# A helical minibinder against a Saprolegnia CBM1 protein

The target is a CBM1 domain-containing protein from Saprolegnia parasitica, and the sequence here may be only part of it. Its binding site is a patch of strands and loops rich in aromatic and amide side chains, faced by helices 1, 3 and 4 of a 93-residue minibinder.

Target: MQLLFLSTLLAALSMPTAAVSVGEWLQCGGIGYTGATTCTAGFTCNVVNSYYSQCQPKTVNTKLYVPRYGQCGGIGWTGLTTCTEGSTCVFNNPHYSQCLP

Starting binder: DSREEKIMAILELLNLANGAMQAALEGKDVTKPIKNLIQGIKKKLEKYFNEKVQGQLEVQVKNLKEVSLEDHEDVKEIVRATQEVLNEELKKQ

Folding the sequences together gives this model.
């Protein structure tokens, strides 16, 4: 009776893949998501809505500057308007100004 | 046009953006993921997004077309900016 073969096969199947953590800005949750849910160091898995969660920086609340390609203006914009060093807030259309290098 | 259809359209675009971000983070060739993201945005643009969001996404398409694909740092920042527009729309649903 080949119970030992079944145990060996189960042990092989139980070995996790090498994917320990989810990288920055990648999906980490939501209904229908089956991947890893732990973000790389410095990131937390933030809920966007019930279908989608994303790894975002833990320090987003302490930002003083808009990152490169980030929104820096537009009608109704209430966020930061000063771009990080090396980029300038560029008008694209009435609803979107963006920090461009 | 229904809420569910718009959510699915947004999630499909976020999946394409996820693929582009993953490739850039791993240092892999981003050509195909970026092309797929551009095509996905263009296919869904007029049906699922109002004039404001269409304008925001058109800027991302322009940036994705113009960026040097070897510049994985800029590719990541443009994909992140695309994700931010899509996330804000998804939050409204």
């Amino acid at each position: 009776m080949q119970l030992l073969f079944l145990s060996t096969l189960l042990a092989a199947l139980s070995m996790p893949t090498a994917a320990v953590s989810v990288g920055e800005w990648l999906q980490c949750g939501g209904i229908g998501y089956t991947g890893a849910t732990t973000c790389t160091a410095g990131f937390t898995c933030n809920v966007v809505n019930s279908y989608y969660s994303q790894c975002q920086p833990k320090t987003v609340n302490t930002k003083l500057y808009v990152p490169r390609y980030g929104q820096c203006g537009g009608i109704g914009w209430t966020g930061l308007t000063t771009c990080t060093e090396g980029s300038t807030c560029v008008f694209n259309n009435p609803h979107y100004s963006q920090c461009l290098p | 046009d229904s809420r569910e259809e718009k959510i699915m359209a947004i999630l499909e675009l976020l999946n394409l953006a996820n693929g582009a971000m993953q490739a850039a983070l791993e240092g892999k060739d981003v050509t195909k993921p970026i092309k797929n993201l551009i095509q996905g945005i263009k296919k869904k643009l007029e049906k699922y997004f109002n004039e404001k969001v269409q304008g925001q996404l058109e800027v991302q398409v322009k940036n994705l077309k113009e960026v040097s694909l070897e510049d994985h740092e800029d590719v990541k920042e443009i994909v992140r900016a695309t994700q931010e527009v899509l996330n804000e729309e998804l939050k409204k649903q």

Every structure and effect below comes from computer prediction, and none is measured. All edits are to the binder, and each mutant is made from and compared with the parent, the best design so far.

## Helices 3 and 4 at the target's strands and loops

Problem: What is your verdict on alanine 9 to valine, asparagine 63 to aspartate and asparagine 87 to glutamine: help, hindrance or neither?

Solution: A large predicted hindrance, with no reliable binding pose. In the parent, Asn63 and Asn87 hydrogen-bond to target Gln98 and Gln54, while Ala9 makes no steady contact. Added charge or length may upset these amide pairings.

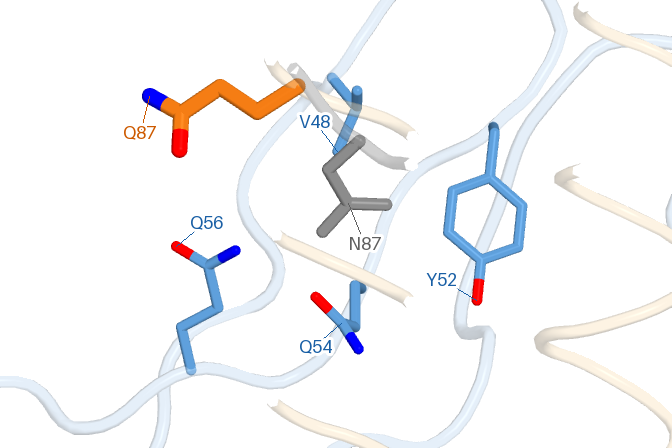
Asparagine 87 to glutamine, overlaid on the parent's pose near target Val48 and Gln54, with the old side chain gray, the new one orange and target residues blue. In every panel, a dashed line is a polar contact in that particular model; the description keeps to bonds found in a majority of the models.

Problem: Can a mutant with isoleucine 78 to glutamine and alanine 81 to serine out-bind the parent?

Solution: No, it is predicted to fall far short, and its placement is uncertain. Both original residues rest against target Tyr69, whose ring probably prefers nonpolar neighbors.

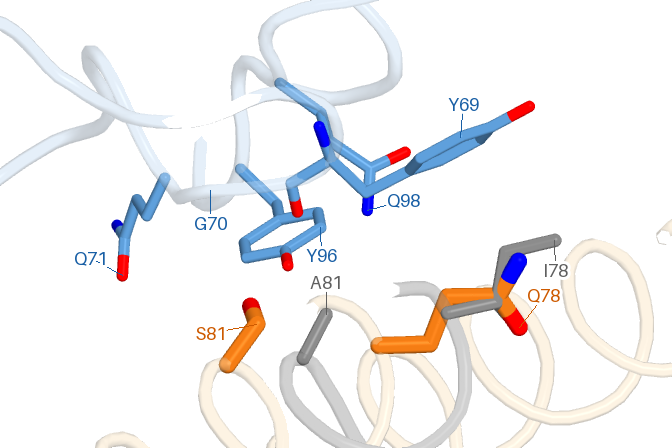
Isoleucine 78 to glutamine and alanine 81 to serine, overlaid on the parent's pose near target Tyr69.

Problem: Should leucine 25 to tyrosine with glutamine 56 to phenylalanine enhance or reduce affinity?

Solution: A large reduction is expected. Tyr25 keeps contact with target Glu24 but loses Gly23 and Leu26. Phe56 lies against target His95 and Tyr96 but cannot make glutamine's hydrogen bond to the His95 backbone. The binder's Gly55 also loses its bond to target Asn93, suggesting the rings disturb the surrounding fit.

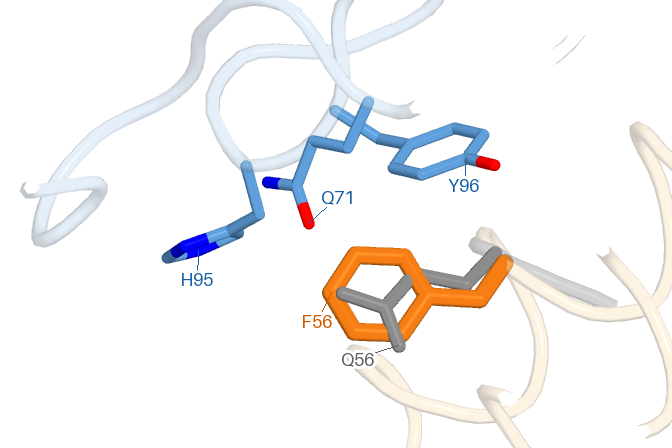
Glutamine 56 to phenylalanine, with target Gln71, His95 and Tyr96.

## Helix 1 and the contacts across from it

Problem: Do leucine 14 to valine, methionine 21 to aspartate and leucine 25 to glutamate help or hinder?

Solution: They are predicted to hinder greatly, leaving no dependable pose. The parent's Leu14 touches target Tyr52, and its Met21 and Leu25 cover the loop around target Trp25 and Leu26. Two acids would suit this greasy patch poorly, especially beside target Glu24.

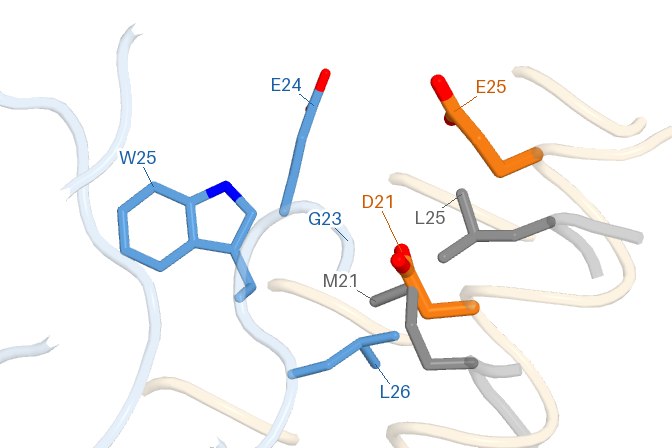
Methionine 21 to aspartate and leucine 25 to glutamate, with target Glu24, Trp25 and Leu26.

Problem: Can leucine 14 to threonine with asparagine 87 to serine beat the parent?

Solution: No, predicted binding is far weaker. Thr14 still reaches target Tyr52, but the binder's Leu11 no longer does. Ser87 only grazes the target and loses the hydrogen bond to its Gln54. The shorter side chains probably underfill this region.

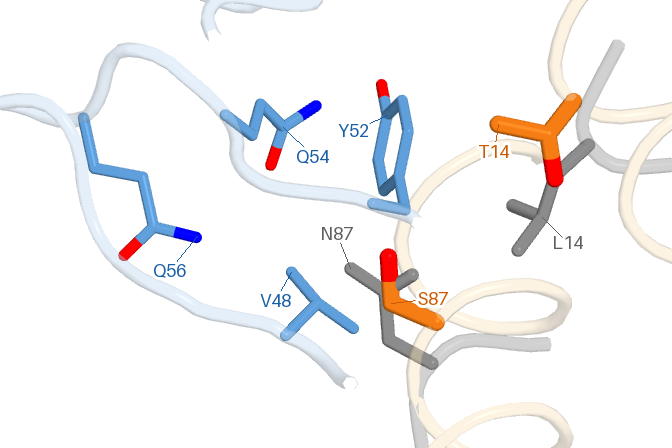
Leucine 14 to threonine and asparagine 87 to serine, with target Val48, Tyr52 and Gln54.

Problem: Would glutamine 60 to arginine with arginine 80 to proline raise or lower affinity?

Solution: It is expected to drop sharply, and no convincing complex forms. The parent's Gln60 hydrogen-bonds to target Tyr96 and Gln98, while Arg80 lies on target Trp25 and bonds to the backbone of target Arg68. Proline lacks that reach and may kink helix 4.

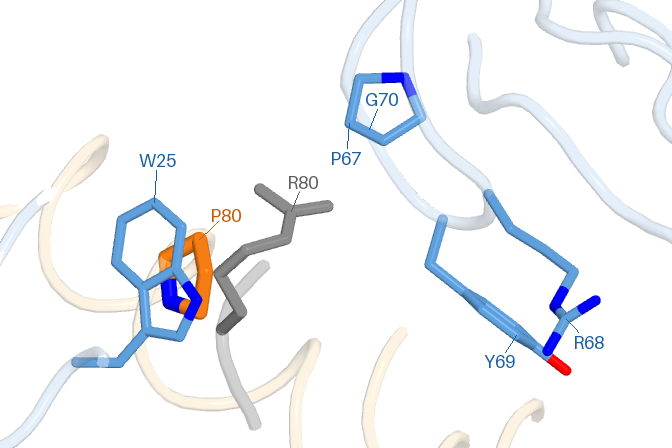
Arginine 80 to proline, overlaid on the parent's pose near target Trp25 and Arg68.

Problem: How would you judge asparagine 63 to phenylalanine with lysine 91 to phenylalanine?

Solution: A large predicted hindrance, without a trustworthy pose. The parent's Lys91 touches target Val48. Phe63, like aspartate earlier, lacks the amide that pairs with target Gln98, which may matter more than added hydrophobic surface.

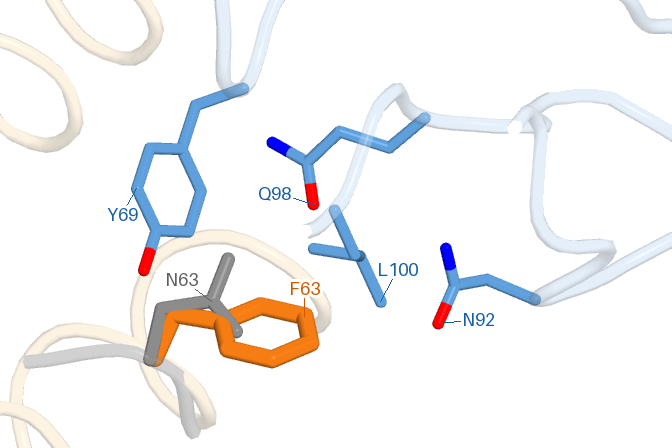
Asparagine 63 to phenylalanine, with target Tyr69, Asn92 and Gln98.

Problem: Can leucine 14 to tyrosine, glutamate 73 to isoleucine and glutamine 83 to arginine outdo the parent?

Solution: No, the mutant is predicted to trail badly and has no settled pose. The parent's Glu73 makes no steady contact, but Gln83 hydrogen-bonds to both target Gln54 and the Trp25 backbone. Arginine may be too long for that bridge, and Tyr14 may crowd target Tyr52.

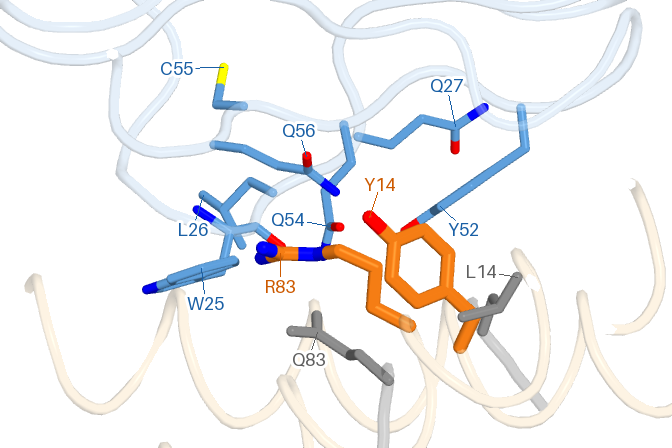
Leucine 14 to tyrosine and glutamine 83 to arginine, overlaid on the parent's pose near target Trp25, Tyr52 and Gln54.

Problem: Are glutamine 22 to glutamate, glutamine 56 to aspartate and leucine 90 to isoleucine enhancing or reducing?

Solution: Strongly reducing, by prediction, with the pose left uncertain. The new acids replace neutral contacts with target Leu26 and Tyr96, where burying charge could be costly. Isoleucine also branches differently from Leu90, which fits against target Val48, Asn49 and Tyr52.

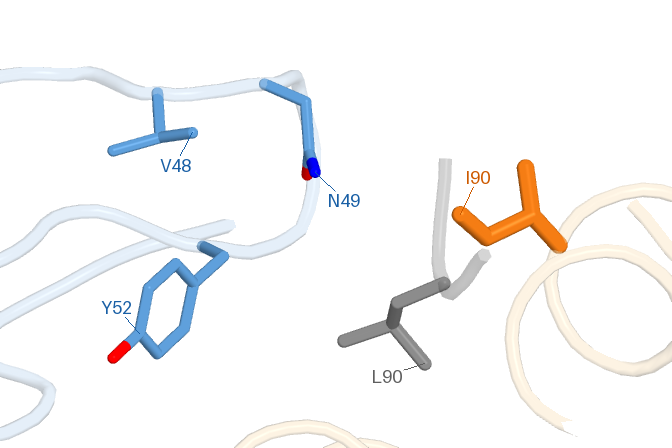
Leucine 90 to isoleucine, with target Val48, Asn49 and Tyr52.

## Around the target's Glu24 and Arg68

Problem: Is leucine 25 to glutamine with aspartate 74 to glutamate a help, a hindrance or neither?

Solution: A predicted hindrance. Gln25 trades leucine's packing for a hydrogen bond to the backbone of target Glu24. Glu74 keeps the salt bridge to target Arg68 but leaves Tyr69, and the binder's Lys76 loses its bridge to Glu24. The new bond apparently fails to repay these losses.

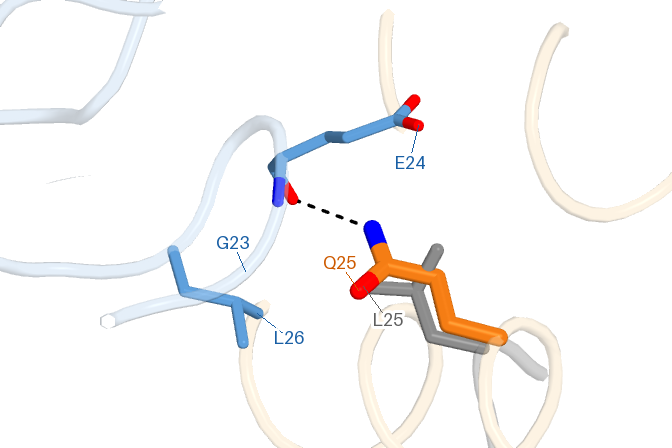
Leucine 25 to glutamine, with target Gly23, Glu24 and Leu26.

Problem: Can leucine 11 to methionine, lysine 76 to proline and arginine 80 to glutamate out-bind the parent?

Solution: No, the prediction is far poorer, with no reliable placement. The parent's Leu11 touches target Tyr51 and Tyr52. Proline removes the charge paired with target Glu24 and may distort helix 4, while Glu80 cannot donate arginine's hydrogen bond to the target backbone.

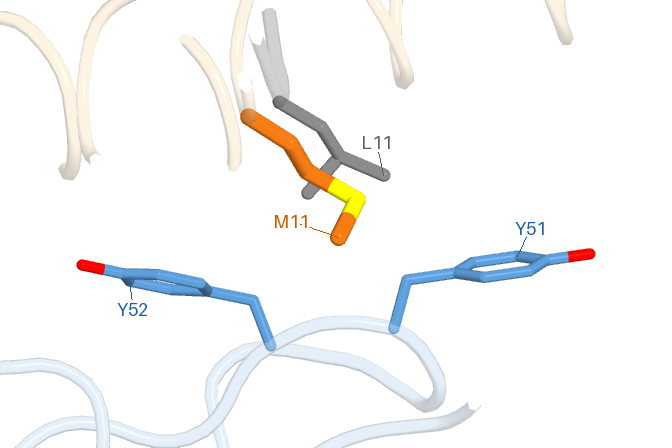
Leucine 11 to methionine, overlaid on the parent's pose near target Tyr51 and Tyr52.

Problem: Should glutamate 70 to aspartate with lysine 76 to arginine enhance or reduce affinity?

Solution: It is expected to enhance it, and this mutant becomes the parent. Neither new residue contacts the target steadily, so the bridge to target Glu24 is gone. The binder's Glu73, however, gains one to target Arg68. The benefit may be indirect, and the contacts do not show which edit supplies it.

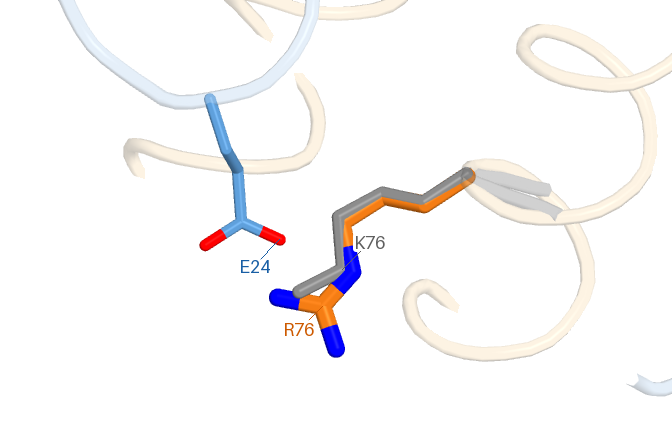
Lysine 76 to arginine, with target Glu24.

Problem: What is your verdict on methionine 21 to asparagine, isoleucine 78 to alanine and arginine 80 to isoleucine?

Solution: A large predicted hindrance, with no credible pose. The parent's Met21 and Arg80 both touch target Trp25, and Ile78 touches target Tyr69. Shortening all three probably uncovers these rings.

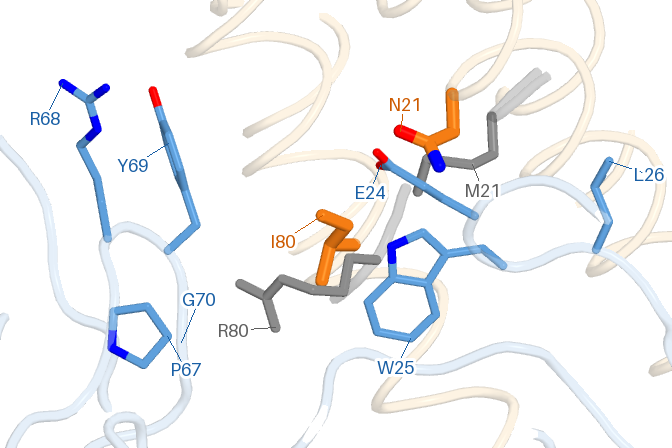
Methionine 21 to asparagine and arginine 80 to isoleucine, with target Trp25, Leu26 and Arg68.

## Along the target's tyrosines

Problem: Can leucine 14 to valine with isoleucine 78 to phenylalanine beat the parent?

Solution: No, it is predicted to fall short. Val14 and Phe78 still meet target Tyr52 and Tyr69, respectively, but the binder's Leu11 loses Tyr52, as it does with Thr14. Helix 3 also exchanges hydrogen bonds to target His95 and Tyr96 for ones to Gln71 and Asn92, suggesting a shifted fit.

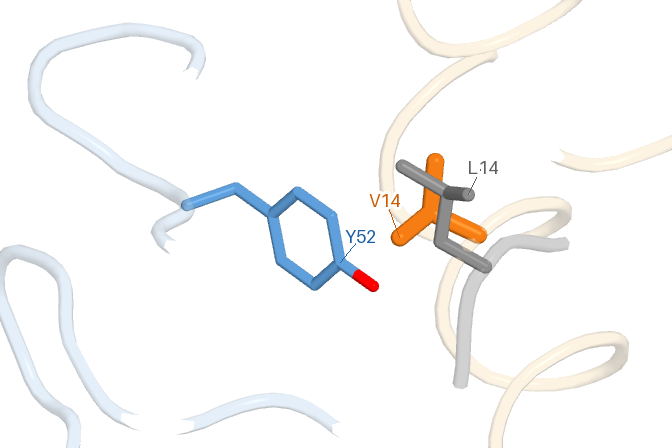
Leucine 14 to valine, with target Tyr52.

Problem: Would leucine 25 to isoleucine, glutamine 56 to methionine and alanine 81 to methionine raise or lower affinity?

Solution: A steep fall is expected. Ile25 loses target Leu26, and Met56 keeps target Tyr96 but makes no hydrogen bond. Met81 still touches target Tyr69, yet the binder's Arg80 loses its bond to the Arg68 backbone, perhaps displaced by the added bulk.

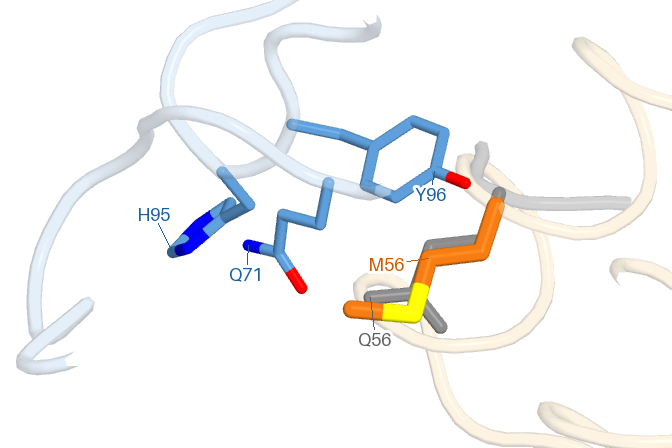
Glutamine 56 to methionine, with target Gln71, His95 and Tyr96.

Problem: Do leucine 11 to glutamate, aspartate 74 to valine and arginine 80 to methionine help or hinder?

Solution: They are predicted to hinder greatly, and the pose is unresolved. Glu11 puts a charge where leucine meets target Tyr51 and Tyr52. Val74 and Met80 cannot make the parent's polar links to target Arg68, a likely further cost.

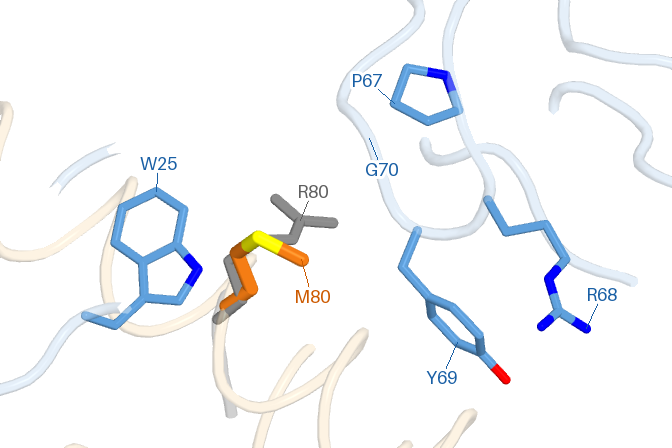
Arginine 80 to methionine, with target Trp25, Pro67 and Arg68.

Problem: Can isoleucine 7 to valine with glutamine 56 to tryptophan outdo the parent?

Solution: No, predicted binding is much weaker. Val7 loses target Tyr51, while Trp56 preserves both the bond to the target's His95 backbone and the packing on Tyr96. These contacts hardly explain so large a drop.

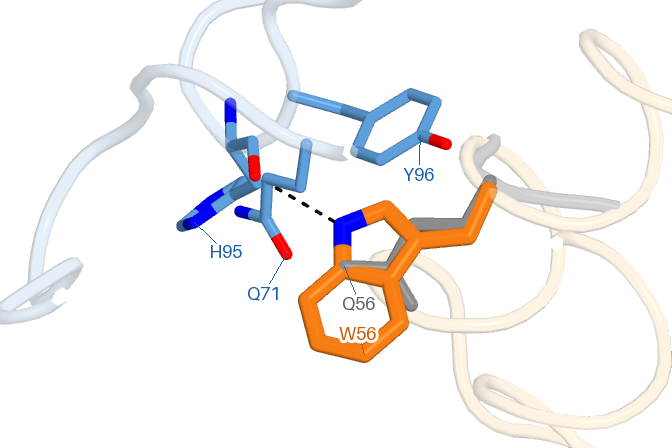
Glutamine 56 to tryptophan, with target Gln71, His95 and Tyr96.

Problem: Are asparagine 15 to arginine, glycine 19 to proline and glutamine 60 to leucine enhancing or reducing?

Solution: They are expected to be enhancing, and the mutant becomes the parent. Positions 15 and 19 make no steady target contact before or after. Leu60 gives up hydrogen bonds to target Tyr96 and Gln98 but stays against the Tyr96 ring, which may suit a nonpolar partner. The binder's Gln56 switches its bond from target His95 to Gln71, and Asp74 gains one to target Tyr69. No single edit can be credited.

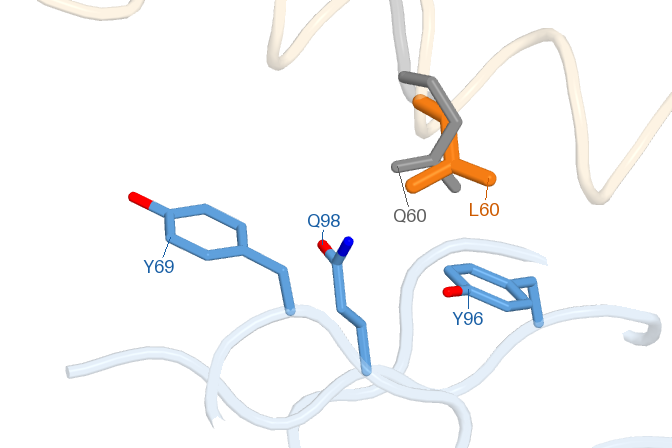
Glutamine 60 to leucine, with target Tyr69, Tyr96 and Gln98.

## The whole interface

The best design carries Arg15, Pro19, Leu60, Asp70 and Arg76, and is predicted to bind far better than the start. Its interface is modelled with confidence, and here Arg76 does form a salt bridge with target Glu24.

Final binder: DSREEKIMAILELLRLANPAMQAALEGKDVTKPIKNLIQGIKKKLEKYFNEKVQGQLEVLVKNLKEVSLDDHEDVREIVRATQEVLNEELKKQ

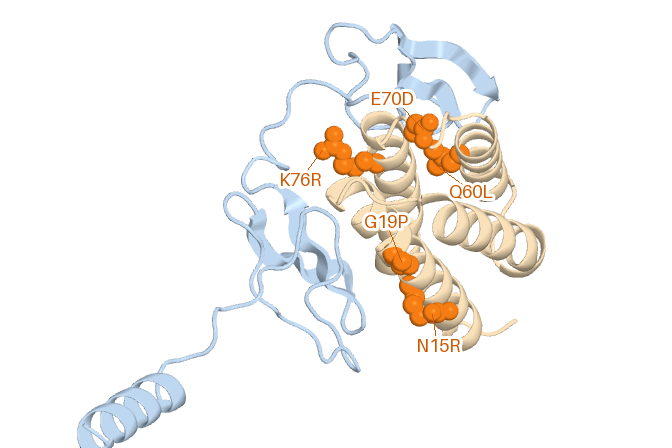
The final complex, with the target pale blue, the binder pale orange and side chains that differ from the start as orange spheres.

What does this target want? Since the edits come in groups, each preference is an inference. The predictions favor well-fitted nonpolar side chains on the binder: Leu11 and Leu14 at target Tyr51 and Tyr52, Met21 and Leu25 at the Trp25 and Leu26 loop, Leu60 at Tyr96, Ile78 and the small Ala81 at Tyr69, and Leu90 at Val48.

Between these, they favor binder amides of the right length: Gln56 for target Gln71, Asn63 for Gln98, and Gln83 and Asn87 for Gln54. The binder's Glu73 and Asp74 answer target Arg68, and its Arg76 answers Glu24. Binder Arg80 combines packing on Trp25 with a hydrogen bond to the target backbone, and every mutant replacing it lacks a reliable pose.

The predictions disfavor acids on the nonpolar patches, shorter side chains at binder positions 14 and 87, aromatic replacements at 14, 25, 56, 63 and 78, and proline within helix 4.